# Fitting a nanobody to the charged surface of nucleoid-associated protein KC957_01950

The bacterial nucleoid-associated protein KC957_01950 poses a mixed chemical problem. Its binding site combines strands, where glutamates lie among hydrophobic residues, with helices carrying both positive and negative charges. A binder has to cover the greasy patches while compensating polar groups for the water it displaces.

All structures and binding effects here are computational predictions, with no experimental measurements behind them.

Target sequence: MSKFDQAKMLLQMKKLQKELQKMIIEVEQGEGAVRVEITGEQKIKKIHIDPEQVDLDDISELERWLEDAIKEAIQQSQKIAAEKMQPFMGMLGNLGL

Starting nanobody: EVQLVESGGGVVQPGGSLRLSCAASGFTFSKYDMYWYRQAAGIERELIASINTGGTKLYVDSVKGRFTISRDNSENTMYLQMNSLRAEDTGLYYCAALHAESPNLVPDYWGQGTLVTVSS

Residues are numbered sequentially along each chain, not by an antibody scheme. At the start, binder K57, Y59 and D61 form backbone hydrogen bonds with target E26, I24 and K22, respectively, while CDR3 reaches a helix. Each variant is built on and compared with the parent sequence, meaning the best design so far.

## 1. T56R/Y59F

In CDR2, binder T56 rests against target V27 and Q76 and hydrogen-bonds to E72, while binder Y59 pairs with the backbone of target I24. As a result of T56R/Y59F, predicted affinity decreases sharply.

No reliable pose emerges. Phenylalanine can make the same backbone bond as tyrosine, so the long arginine is the likelier culprit, though this variant cannot separate them.

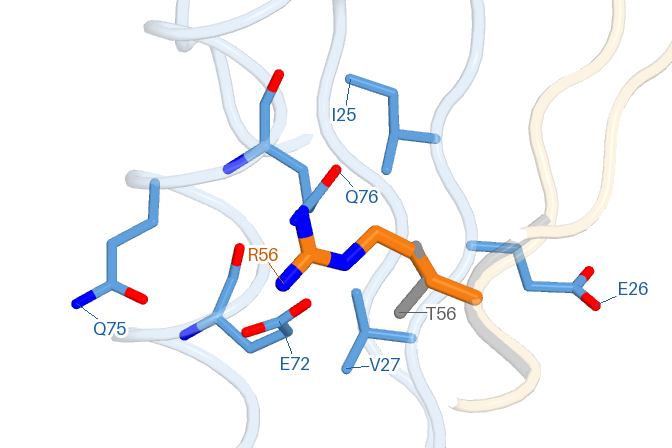
T56R is overlaid on the parent's pose near target V27, E72 and Q76, with the old side chain gray, the new one orange and target residues blue. In every panel, a dashed line is a polar contact in that particular model; some don't hold up in repeat predictions, and the text doesn't count them.

## 2. T56N

This edit changes only the threonine that touches target V27, E72 and Q76. With T56N, the nanobody is predicted to bind much less readily.

The binder cannot be placed with confidence. Asparagine is also polar, which suggests that threonine's branched shape or hydroxyl position matters.

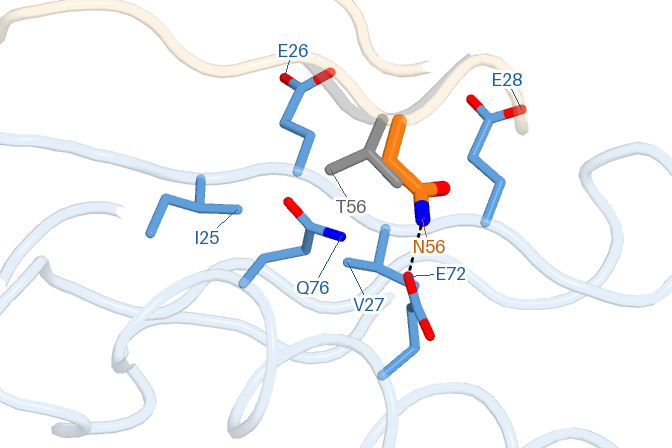
T56N is shown beside target V27, E72 and Q76.

## 3. K57R

Binder K57, in CDR2, meets target E26 backbone to backbone. In terms of predicted binding, K57R is an improvement over the parent sequence.

Arginine keeps that bond and also lies against E26. Its broad, positive guanidinium group probably suits this acidic strand. K57R is carried forward.

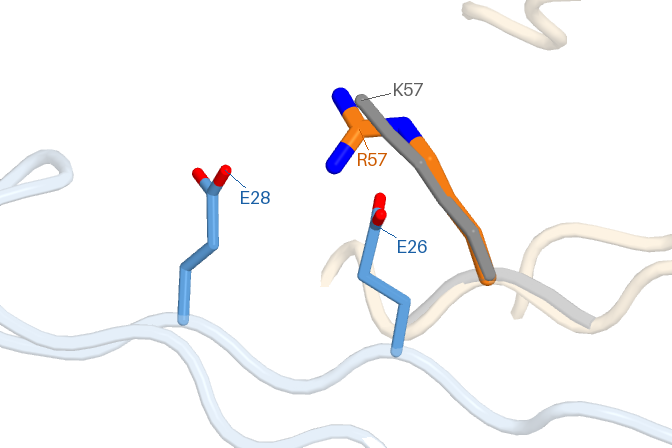
K57R is shown with target E26 and E28.

## 4. G54R

Binder G54, also in CDR2, has no lasting contact with the target. As a result of G54R, predicted affinity increases.

The arginine packs against target E72 and forms a salt bridge with it, and binder T56 gains packing against target E72 and Q76. Pairing with the helix's negative charge plausibly steadies the loop. G54R joins the parent sequence.

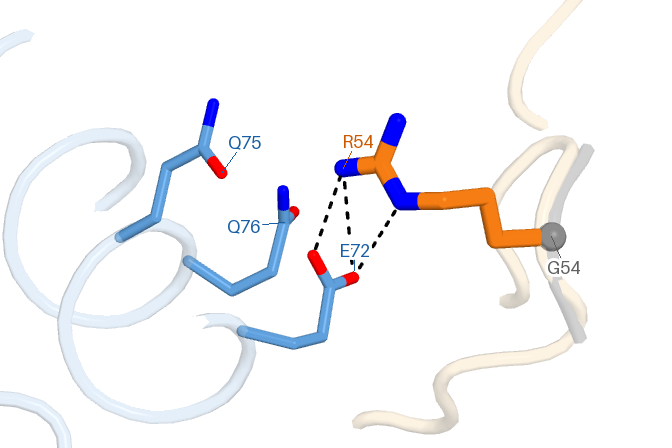
G54R is shown with target E72, Q75 and Q76.

## 5. T53V/P107I

Neither binder T53 in CDR2 nor P107 in CDR3 touches the target consistently. With T53V/P107I, the nanobody is predicted to bind more readily.

The new residues make no steady contact either. Elsewhere, binder R57 gains a salt bridge to target E28, binder L47 meets target K84, and binder D33 approaches the like-charged target E83. The benefit may come indirectly through loop shape, and neither edit can be credited alone. Both are kept.

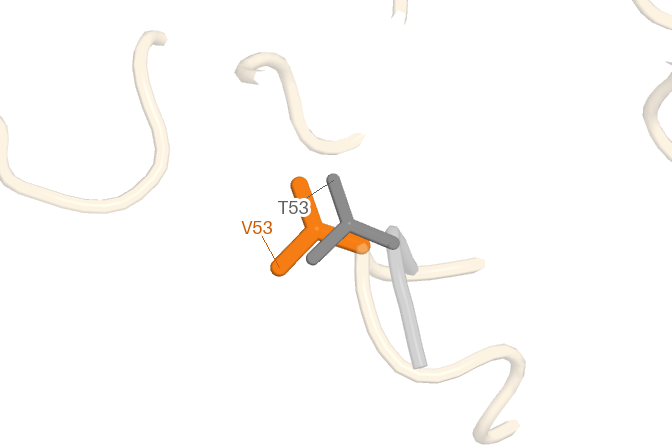
T53V is shown with no target residue near enough to draw.

## 6. D33R/H99W

Binder D33, in CDR1, forms a salt bridge with target K79 but sits near E83. Binder H99, in CDR3, only grazes K79. In terms of predicted binding, D33R/H99W is neither a clear gain nor a loss, so the parent sequence stays.

R33 pairs with target E83 but sits near K79, apparently exchanging one attraction and repulsion for another. W99 finds no steady partner. Binder L105 gains contact with target K84, while binder Y35, E44 and L47 lose contacts.

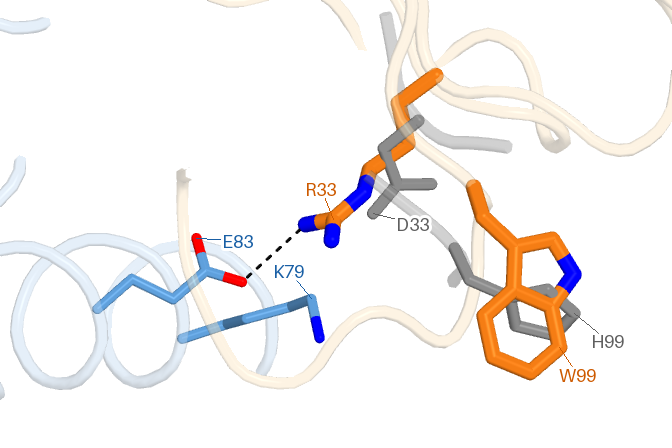
D33R/H99W is shown with target K79 and E83.

## 7. R57F/A100Q

Binder R57 bonds to the backbone of target E26 and forms salt bridges with E26 and E28. In CDR3, binder A100 makes a backbone hydrogen bond to target K79. As a result of R57F/A100Q, computed affinity falls steeply.

The binder docks differently, with F57 bonded to the backbone of target E28 and Q100 lacking steady contact. Losing the charge at 57 may dislodge the strand pairing, although either edit could contribute.

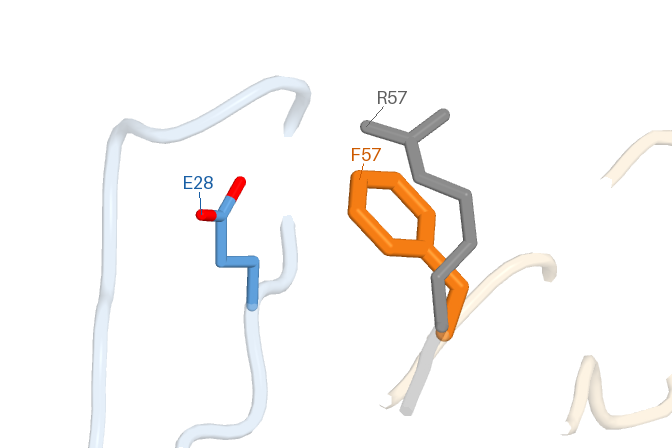
R57F is shown near target E28, with the parent overlaid on the variant's pose.

## 8. T56Y/V106T

Binder T56 now lies against target E72 and Q76 and hydrogen-bonds to E72, while V106 in CDR3 brushes target Q86. With T56Y/V106T, the nanobody is expected to bind far less readily.

Y56 touches target V27, E72 and Q76 and hydrogen-bonds to Q29 instead, while T106 still brushes Q86. The salt bridge from binder E44 to target K15 disappears, as does packing between binder L47 and target K84. Accommodating the ring may cost these distant contacts, though V106T could share the blame.

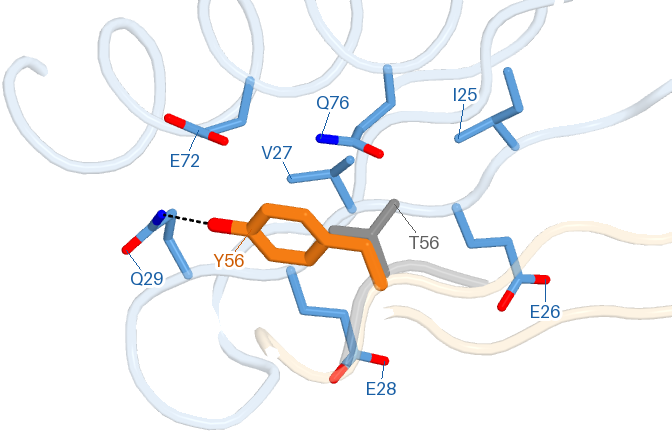
T56Y is shown with target V27, Q29, E72 and Q76.

## 9. T56H

Histidine replaces the threonine that sits against target E72 and Q76. In terms of modelled binding, T56H is a large step backward from the parent sequence.

There is no trustworthy pose to inspect. The ring can form hydrogen bonds, but probably cannot reproduce threonine's compact fit.

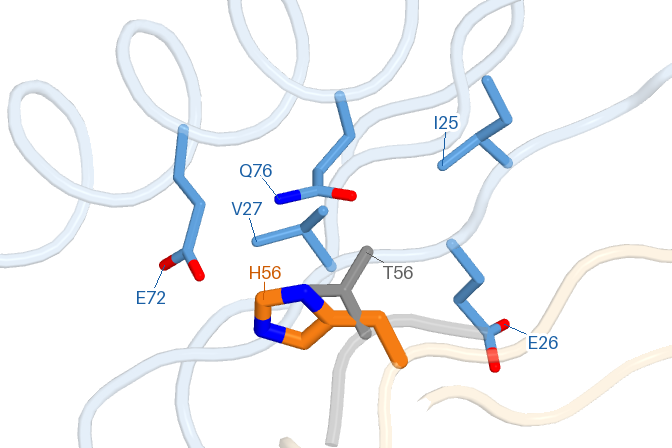
T56H is shown near target V27, E72 and Q76.

## 10. N52T/R57K

Binder N52, in CDR2, hydrogen-bonds to target E72 and Q76 and packs against Q76. Binder R57 pairs with target E26 and E28. As a result of N52T/R57K, predicted affinity roughly holds, and the parent sequence is retained.

T52 keeps only the packing and K57 only the backbone bond. Binder R54 and T56 lose packing against target E72, while binder L105 gains it against target K79. These contacts do not explain the even outcome. Since arginine outperformed lysine earlier, N52T or the intervening edits may compensate.

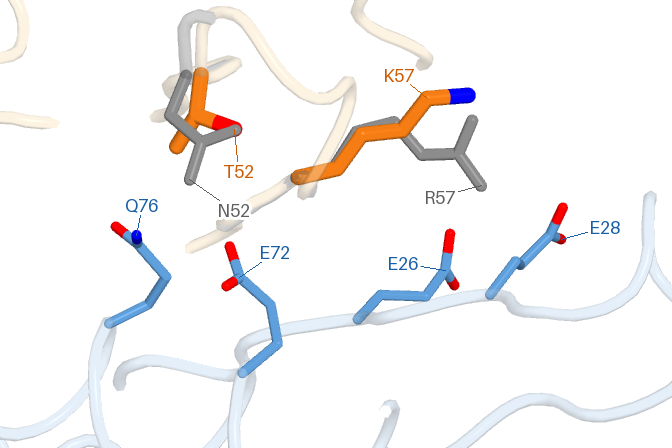
N52T/R57K is shown with target E26, E28, E72 and Q76.

## 11. R57Y

Tyrosine replaces the arginine that bridges target E26 and E28. With R57Y, the nanobody is predicted to bind much less readily.

In a different pose, Y57 rests against target E28 and hydrogen-bonds to it, and its backbone partner switches from E26 to E28. A neutral ring seems unable to hold the original alignment, even with a hydroxyl.

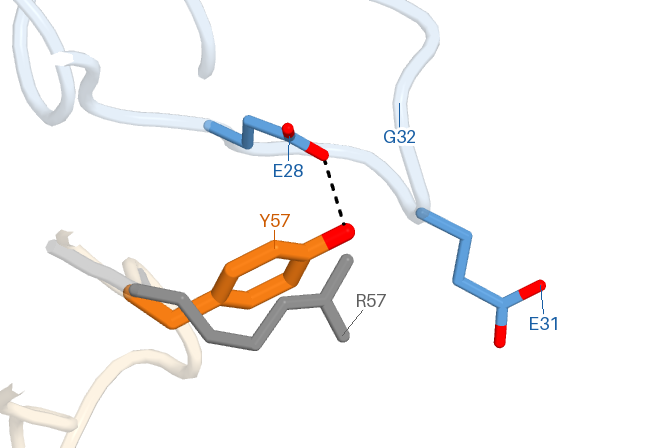
R57Y is shown near target E28, E31 and G32, with the parent overlaid on the variant's pose.

## 12. R54Y

Binder R54 lies against target E72 in a salt bridge. In terms of predicted binding, R54Y is a major setback.

The pose shifts and Y54 merely skims target Q29. Binder Y35 and E44 lose their bonds to target E83 and K15, respectively. Bulk alone apparently cannot replace the charge pair.

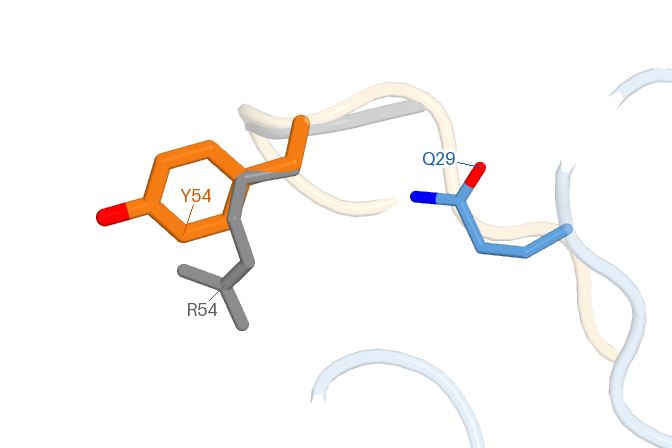
R54Y is shown near target Q29, with the parent overlaid on the variant's pose.

## 13. N52F

Binder N52 makes hydrogen bonds to target E72 and Q76. As a result of N52F, computed affinity decreases greatly.

F52 touches Q76 without those bonds, and binder T56 loses its packing against target E72. Threonine gave up the same contacts in variant 10 at no evident cost, albeit alongside another edit, so the ring's size is the likelier problem.

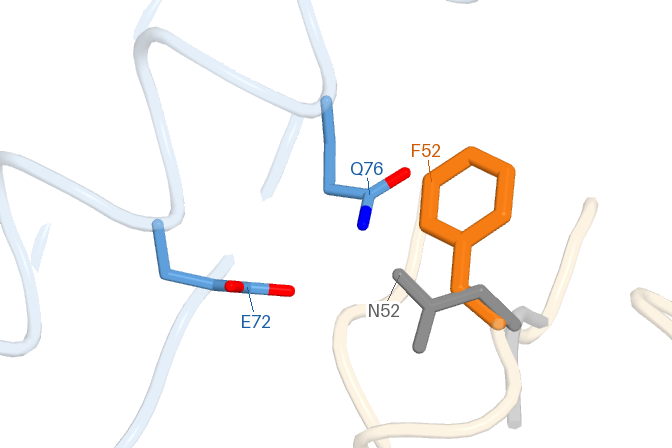
N52F is shown with target E72 and Q76.

## 14. L58F

Binder L58, in CDR2, nestles among target M23, I25 and I80. With L58F, the nanobody is expected to bind far less readily.

The binder adopts another pose, where F58 leaves M23 and touches target I25, V27, Q76 and I80. This hydrophobic patch seems to select for shape, favoring leucine over a wider, rigid ring.

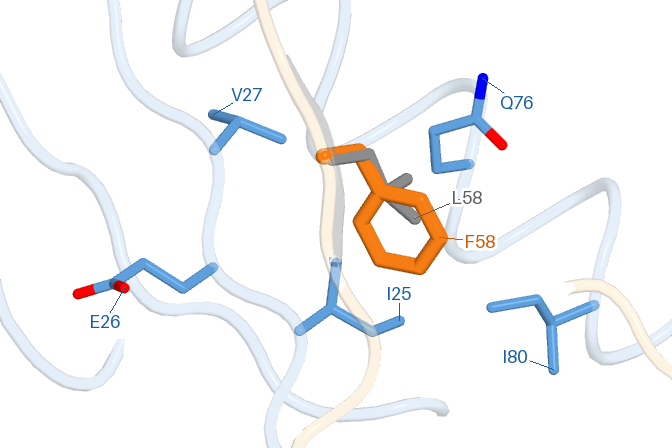
L58F is shown near target I25, V27, Q76 and I80, with the parent overlaid on the variant's pose.

## 15. R54K

Lysine replaces the arginine paired with target E72. In terms of predicted binding, R54K is about level with the parent sequence and is not adopted.

K54 preserves the salt bridge without the packing. Set beside glycine and tyrosine, this suggests that positive charge is what counts here.

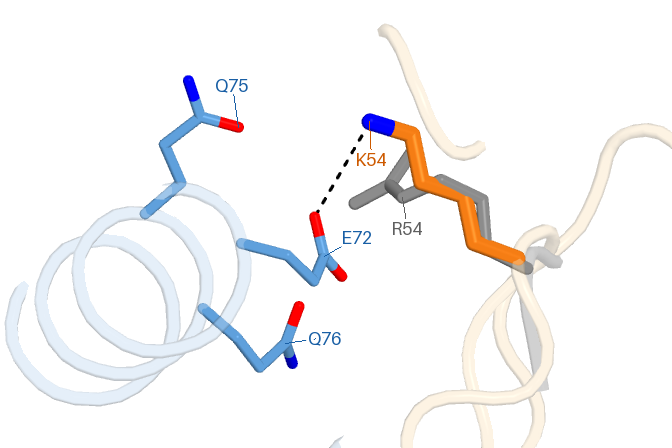
R54K is shown with target E72, Q75 and Q76.

## 16. R57F

Binder R57, the partner of target E26 and E28, becomes phenylalanine with no accompanying edit. As a result of R57F, predicted affinity drops sharply.

The pose shifts and the backbone bond again moves to target E28. Binder Y37, L58 and D61 gain contacts, but binder Y35 and E44 lose their bonds to target E83 and K15. R57F is therefore damaging without A100Q, probably because it misaligns the strands as tyrosine does.

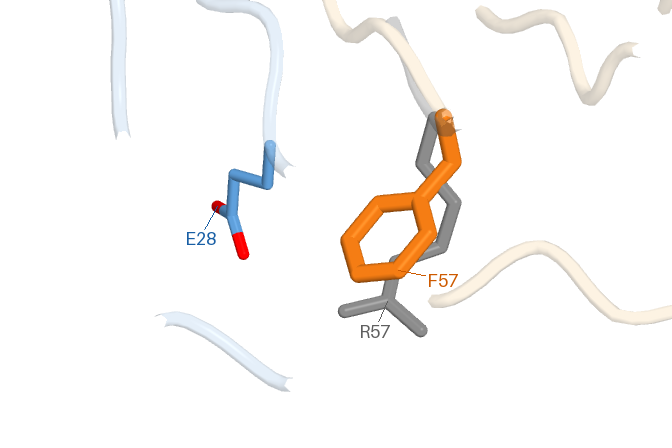
R57F is shown beside target E28, with the parent overlaid on the variant's pose.

## What this target wants from a binder

The best design is variant 5, which carries T53V/G54R/K57R/P107I. It has a confidently modelled interface and is predicted to bind far better than the start.

Final sequence: EVQLVESGGGVVQPGGSLRLSCAASGFTFSKYDMYWYRQAAGIERELIASINVRGTRLYVDSVKGRFTISRDNSENTMYLQMNSLRAEDTGLYYCAALHAESPNLVIDYWGQGTLVTVSS

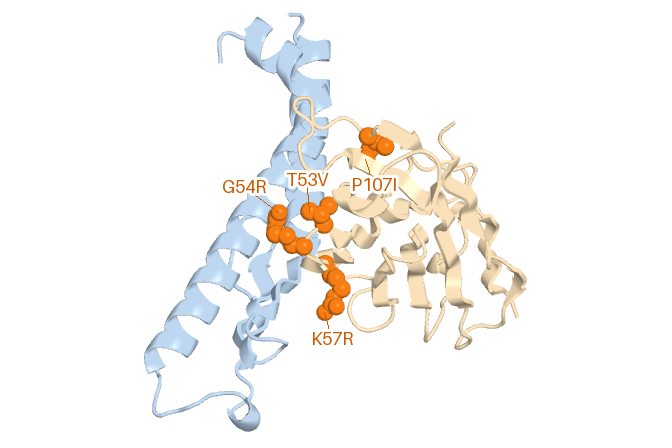
The final complex shows the target in pale blue, the binder in pale orange and the side chains of T53V/G54R/K57R/P107I as orange spheres.

The predictions favor an interface built around CDR2. Binder positions 57, 59 and 61 pair with the backbone of target E26, I24 and K22, while leucine at 58 covers target M23, I25 and I80. Positive side chains suit the neighboring glutamates: arginine or lysine at 54 for target E72, and preferably arginine at 57 for target E26 and E28. Position 56 favors threonine, and 52 a small polar residue.

Around this core, binder D33, E44 and K64 form salt bridges, and binder Y35 and CDR3 rest against the helix around target E83. Valine at 53 and isoleucine at 107 are favored when introduced together, apparently indirectly.

The predictions argue against replacing T56 and against aromatic rings at binder positions 52, 54, 56, 57 and 58. A ring may make new local contacts, but here it tends to displace the binder or disrupt contacts elsewhere.